The target is the Tail assembly chaperone from unclassified Caudoviricetes; the sequence shown may be only one domain of it.

Target: MDDNVTQFRDTNVNRYGQDRPAAIPDFPVQIGDSPVVNVHEPDAGTVMDIEEATTTRAVLQLFFGDDYADIEEHLNSLHPTVLVDLAGDLSRHFKLNATQTRVNRAERRRQQRAR

Starting antibody, heavy and light variable domains: VH: EVKLEESGGGLVQPGGSMKLSCAASGFTFRKNKMDWVRQSPEKGLEWVAEIRRQSGEIAIHYAESVKGRFTVSRDDSKSSVYLQMNSLRAEDTGIYYCSGTPFQYWGQGTLVTVSA VL: QVVLTQSPGIMSASPGEKVTITCSASSSVRDVYWFQQKPGTSPKLWIYSTNLLASGVPARFRGSGSGTSYSLTISRMEAEDAATYYCQQKSGNIRTFGGGTKLEIK

Every structure, contact and outcome described here was computed by a prediction model, and none was measured in a laboratory. Residues are numbered sequentially along each chain, not by an antibody scheme.

## Candidate 1: heavy R52Y

The first mutation, R52Y, replaced a heavy-chain arginine in the second CDR loop with tyrosine. Predicted binding was far weaker than that of the starting design, which remained the current lead. Heavy Arg52 had packed against the target's Ala69. With tyrosine there, the model could not settle on a reliable arrangement, so no new contacts can be described. One plausible reason is the loss of a positive charge close to a target surface rich in aspartate and glutamate.

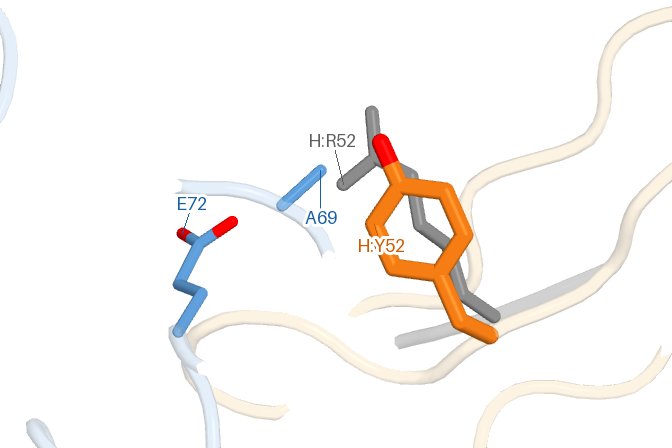
Heavy R52Y laid onto the earlier design's pose, near the target's Ala69 and Glu72, with the old side chain in gray, the new one in orange and target residues in blue. In every panel, a dashed line is a polar contact in that particular model; some don't hold up in repeat predictions, and the text doesn't count them.

## Candidate 2: heavy Q104F

This candidate carried Q104F, which put a large aromatic ring in the third heavy CDR loop. The mutation was expected to hurt binding, and the current lead was kept. Heavy Gln104 had made only marginal contact with the target's Pro35, so little was there to lose. The phenylalanine version gave no trustworthy pose, and the contacts therefore do not explain the result. Perhaps the bulkier, nonpolar side chain was poorly accommodated.

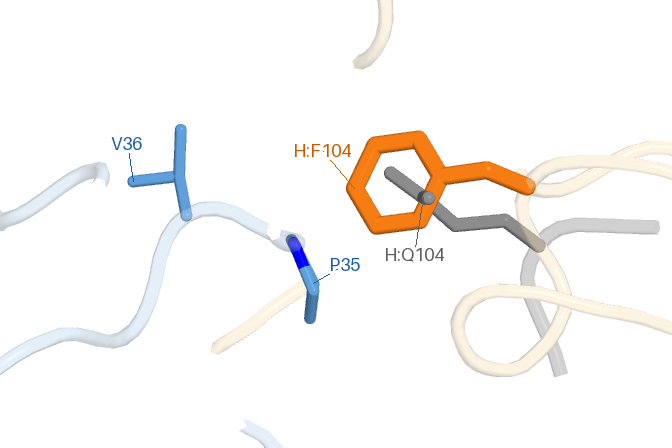
Heavy Q104F, shown with the target's Pro35 and Val36.

## Candidate 3: light Y48N

Here the mutation was Y48N, at a light-chain framework position that touches the target. The candidate was superior by the score and became the current lead. Light Tyr48 had packed on the target's Val36. Light Asn48 gave up that packing, and its side chain instead formed a hydrogen bond to the backbone of Val36. Elsewhere, heavy Asn32 gained a hydrogen bond to the target's His74. The likely benefit at position 48 is that a small polar side chain can satisfy a polar backbone group that tyrosine had left unused.

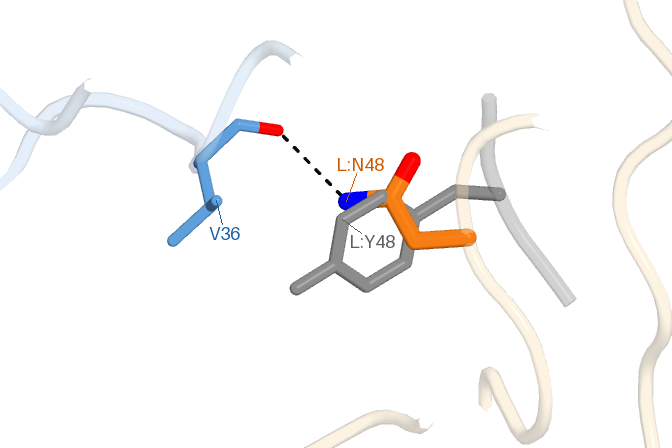
Light Y48N, shown with the target's Val36.

## Candidate 4: heavy P102W

P102W exchanged a proline for a tryptophan in the third heavy CDR loop. Predicted binding was stronger, and this candidate became the current lead. Heavy Pro102 had packed on the target's Pro35 and Asp70; heavy Trp102 kept both contacts and added a hydrogen bond to Asp70. Other parts of the interface shifted too. Heavy Arg52 gained a salt bridge with Asp70, heavy Gly56 a backbone hydrogen bond to Glu73, and light Arg30 new packing on Phe64. In exchange, heavy Thr28 lost its hydrogen bonds to Asp33, and heavy Lys31 its packing on Glu73. Tryptophan probably suits this spot because it is large and aromatic yet can still form a hydrogen bond.

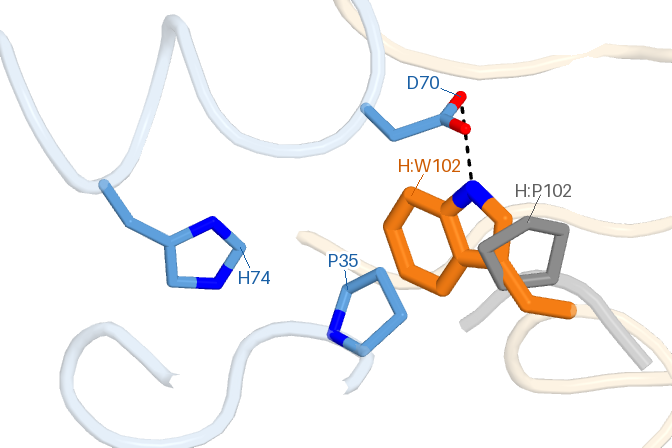
Heavy P102W, shown with the target's Pro35, Asp70 and His74.

## Candidate 5: heavy R52M and Q54M, light K90H

Three mutations were made together: R52M and Q54M in the second heavy CDR loop, and K90H in the third light one. By the score the candidate was far inferior, and the current lead stood. Heavy Arg52 had packed on the target's Ala69 and held a salt bridge with Asp70; heavy Met52 barely reached Ala69. Heavy Met54 did gain packing on Ala69. Light Lys90 had formed salt bridges with Asp67 and Asp70, whereas light His90 made only faint contact with either. The loss of positive charge facing these aspartates may account for much of the drop, but the mutations cannot be separated.

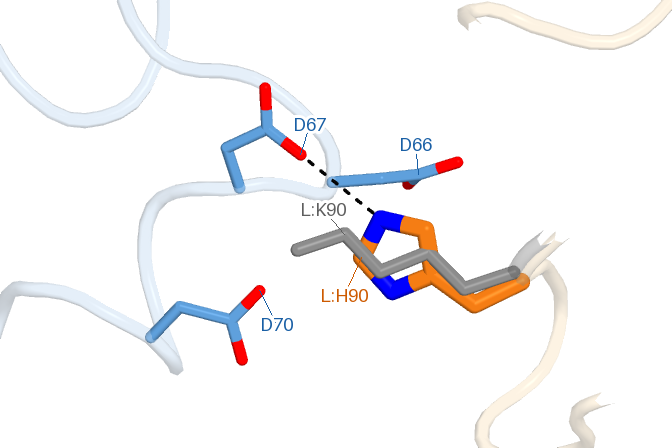
Light K90H, shown with the target's Asp66, Asp67 and Asp70.

## Candidate 6: heavy N32H

N32H placed a histidine in the first heavy CDR loop. Predicted binding was essentially unchanged, so the mutation was not carried forward. In the current lead, heavy Asn32 had no steady contact with the target. Heavy His32 formed a hydrogen bond to the target's Asp33, and neighboring heavy Lys31 gained a salt bridge with the same aspartate. On paper both look like gains, yet the score did not move, and the contacts do not say why. An added contact is not automatically added affinity, even in a prediction.

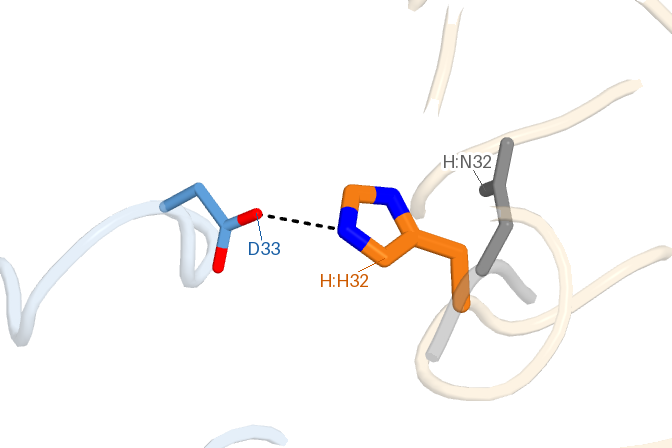
Heavy N32H, shown with the target's Asp33.

## Candidate 7: light G92N

The mutation G92N gave a side chain to a glycine in the third light CDR loop. It was expected neither to help nor to hurt, and the current lead stayed as it was. Light Gly92 had used its backbone to hydrogen-bond with the target's Asp66, and light Asn92 did the same. Since this contact comes from the backbone, it can survive a change of side chain, which probably explains the level result.

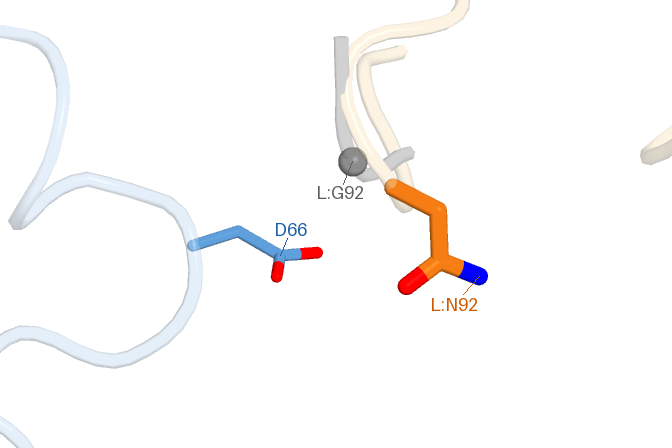
Light G92N, shown with the target's Asp66.

## Candidate 8: light L52F

In L52F, a leucine in the second light CDR loop became phenylalanine. Predicted binding was weaker, and the mutation was dropped. Light Leu52 had packed on the target's Pro28 and Asn38, while light Phe52 kept only a faint contact with Pro28. Light Arg30 also lost its packing on Phe64, and light Asp31 its packing on His40. Two gains appeared, heavy Trp102 packing on His74 and light Ser49 hydrogen-bonding to the backbone of Val36, but they did not make up the difference. The larger ring seems to fit this site less well than leucine.

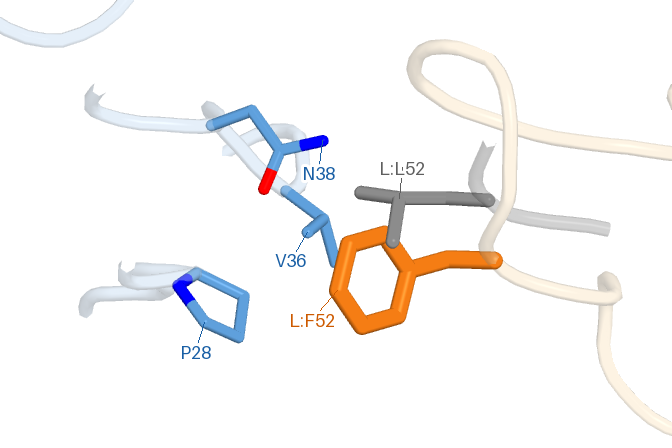
Light L52F, shown with the target's Pro28, Val36 and Asn38.

## Candidate 9: heavy R53Y

R53Y replaced the arginine next to heavy Arg52 with tyrosine. The score put this candidate level with the current lead, which was retained. Heavy Arg53 had packed on the target's Glu73, and heavy Tyr53 touched it only lightly. Although arginine and glutamate carry opposite charges, the model had shown packing here and no salt bridge. That may be why giving up the charge cost so little.

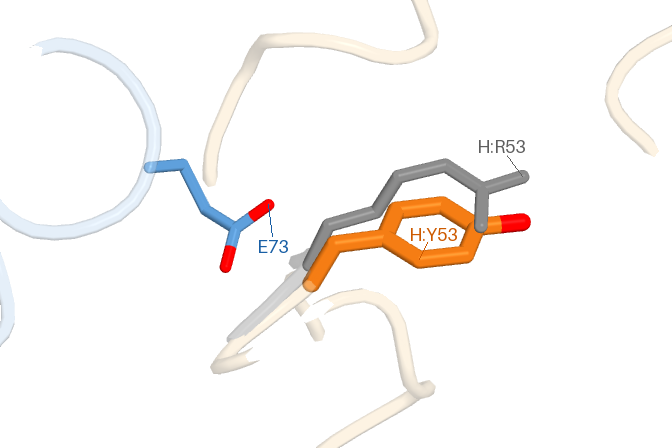
Heavy R53Y, shown with the target's Glu73.

## Candidate 10: heavy W102K, light R30D and S91N

This candidate combined W102K in the heavy chain with R30D and S91N in the light chain. Predicted binding was far weaker, and none of the three was kept. Heavy Trp102 had packed on the target's Pro35 and Asp70 and hydrogen-bonded to Asp70. Light Arg30 had packed on Phe64, hydrogen-bonded to the backbone of Phe63 and Phe64, and formed a salt bridge with Asp67. Light Ser91 had only grazed Asp66. No dependable pose emerged for the new side chains. R30D likely did harm by setting a negative charge near Asp67, though its share cannot be isolated.

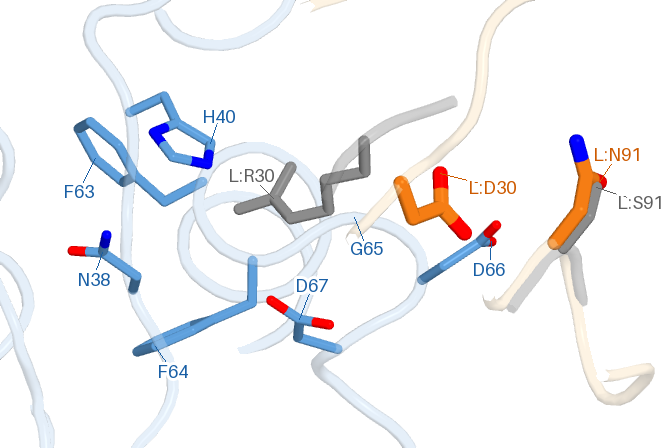
Light R30D and S91N laid onto the earlier design's pose, near the target's Asn38, His40, Phe63, Phe64, Gly65, Asp66 and Asp67.

## Candidate 11: heavy S55A, light D31F and N51F

S55A in the heavy chain was joined by D31F and N51F in the light chain. The combination was expected to hurt binding badly, and the current lead held. Heavy Ser55 had hydrogen-bonded to the target's Glu72 and, through its backbone, to Glu73; heavy Ala55 barely met either. Light Phe31 packed on Asn38 and His40 but lost the hydrogen bond light Asp31 had made to His40. Light Asn51 had hydrogen-bonded to Asp26 and Asn38, and light Phe51 only brushed them. The common thread is probably the loss of polar side chains from polar surroundings, but no single mutation can be blamed.

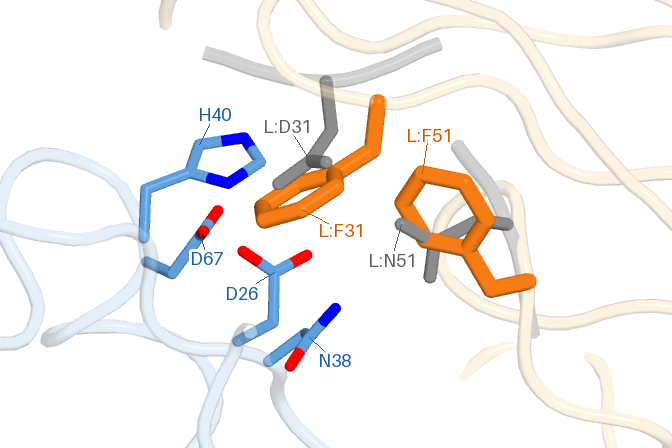
Light D31F and N51F, shown with the target's Asp26, Asn38, His40 and Asp67.

## Candidate 12: heavy R52Y, light N48I and N51Q

Heavy R52Y returned, now alongside light N48I and N51Q. This candidate was much inferior by the score, and the current lead was unchanged. At stake were heavy Arg52's packing on the target's Ala69 and salt bridge with Asp70, light Asn48's hydrogen bond to the backbone of Val36, and light Asn51's hydrogen bonds to Asp26 and Asn38. The model offered no reliable placement for any replacement. Neither tyrosine nor isoleucine can supply the charge or the hydrogen bond it displaced, which may have contributed.

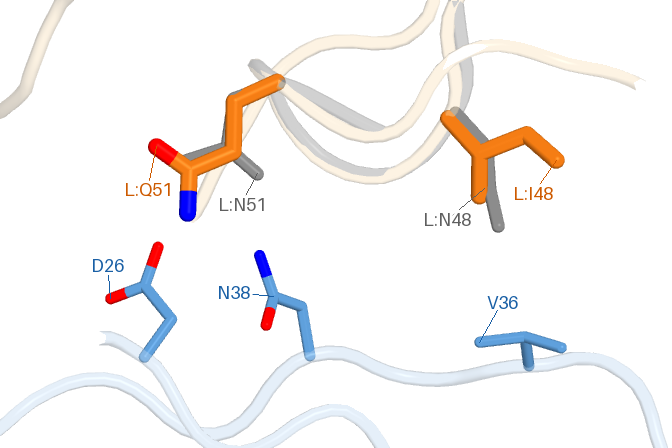
Light N51Q and N48I laid onto the earlier design's pose, near the target's Asp26, Val36 and Asn38.

## Candidate 13: heavy R52L, S55G and G56A

All three mutations fell in the second heavy CDR loop: R52L, S55G and G56A. Predicted binding dropped sharply, and the current lead remained. Heavy Arg52 had its contacts with the target's Ala69 and Asp70, heavy Ser55 its hydrogen bonds to Glu72 and Glu73, and heavy Gly56 a backbone hydrogen bond to Glu73. None could be traced afterward, because the pose was unreliable. Losing the arginine's charge is again a reasonable suspect, with the other two mutations' effects unresolved.

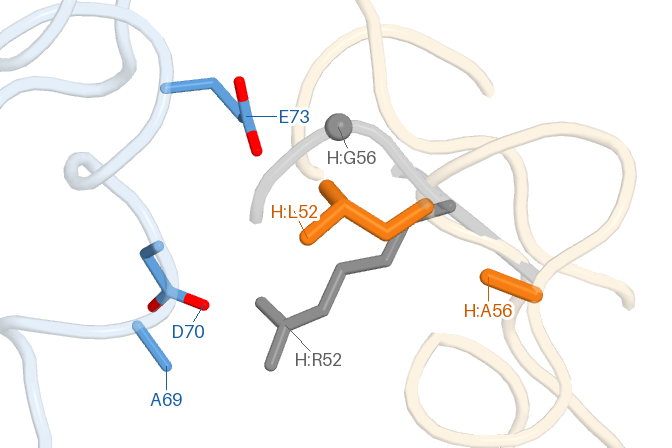
Heavy R52L and G56A, shown with the target's Ala69, Asp70 and Glu73.

## Candidate 14: heavy R53Y, light S91V and G92N

R53Y and G92N, each tried alone earlier, were combined with a new mutation, light S91V. Predicted binding was stronger, and the trio became the current lead. Heavy Tyr53 now packed on the target's Glu73, as heavy Arg53 had. Light Val91 made the same marginal contact with Asp66 as light Ser91, and light Asn92 preserved the backbone hydrogen bond to Asp66. Heavy Lys31 also gained a salt bridge with Asp33, but a similar gain had accompanied N32H without improving the score. The contacts thus leave the improvement largely unexplained, and S91V was never tested alone.

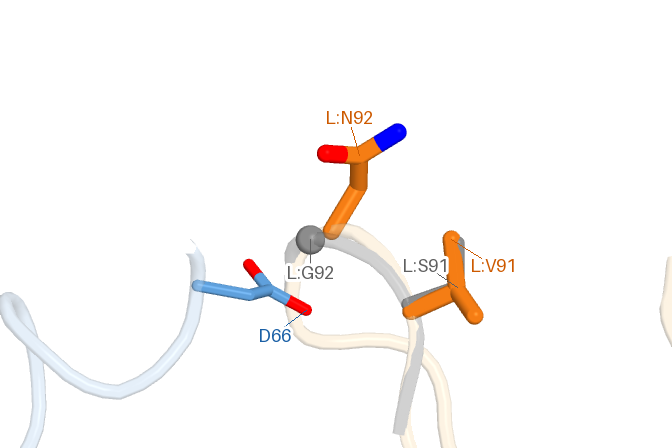
Light G92N and S91V, shown with the target's Asp66.

## Candidate 15: heavy S55V

S55V changed a small polar residue in the second heavy CDR loop to a nonpolar one. It made no real difference to predicted binding, and the current lead was kept. Heavy Ser55 had hydrogen-bonded to the target's Glu72 through its side chain; heavy Val55 packed on Glu72 instead. The backbone hydrogen bond to Glu73 persisted, which may be why the swap was tolerated.

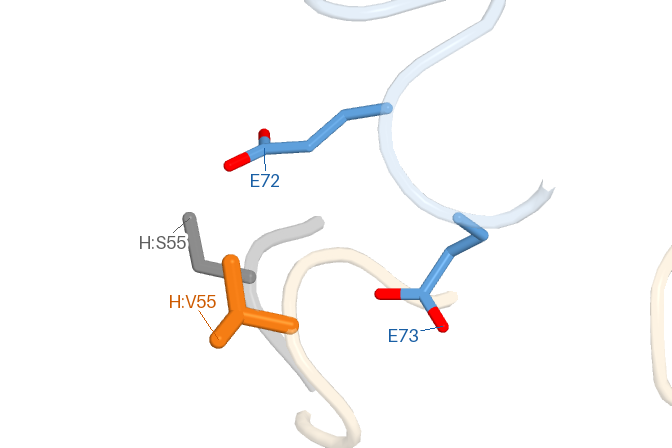
Heavy S55V, shown with the target's Glu72 and Glu73.

## What this target wants from a binder

The best design overall was candidate 14, with heavy R53Y and P102W and light Y48N, S91V and G92N. Its predicted binding was far stronger than that of the starting design.

Final design, heavy and light variable domains: VH: EVKLEESGGGLVQPGGSMKLSCAASGFTFRKNKMDWVRQSPEKGLEWVAEIRYQSGEIAIHYAESVKGRFTVSRDDSKSSVYLQMNSLRAEDTGIYYCSGTWFQYWGQGTLVTVSA VL: QVVLTQSPGIMSASPGEKVTITCSASSSVRDVYWFQQKPGTSPKLWINSTNLLASGVPARFRGSGSGTSYSLTISRMEAEDAATYYCQQKVNNIRTFGGGTKLEIK

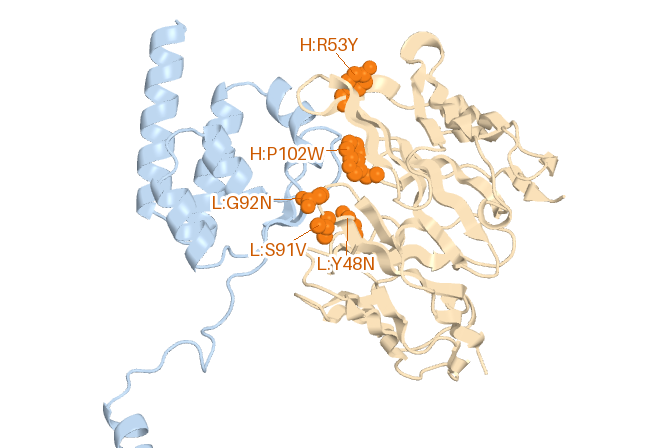
The whole final complex, with the target in pale blue, the binder in pale orange and the side chains that differ from the start as orange spheres.

The predictions favor positive charge facing the target's acidic patch. Heavy position 52 calls for arginine: tyrosine alone was much worse, and every combination that removed the arginine also failed. Light Arg30 and Lys90 appear to play similar roles opposite Asp67 and Asp70, though they were changed only alongside other mutations.

Heavy position 102 favors a large aromatic side chain that can also hydrogen-bond, and tryptophan beat proline there. Light position 48 favors a small polar residue, asparagine, that can reach the backbone of Val36. Light position 52 prefers leucine to phenylalanine. Light Asn51 probably matters for its hydrogen bonds to Asp26 and Asn38, but this too was tested only in combinations.

Other positions look more forgiving. Heavy 53 accepted tyrosine, heavy 55 accepted valine, and light 92 accepted asparagine, the last two while keeping their backbone hydrogen bonds. The predictions advise against removing positive charge near the aspartates, adding negative charge there, or forcing in bulky rings where the fit is already good, as at light 52.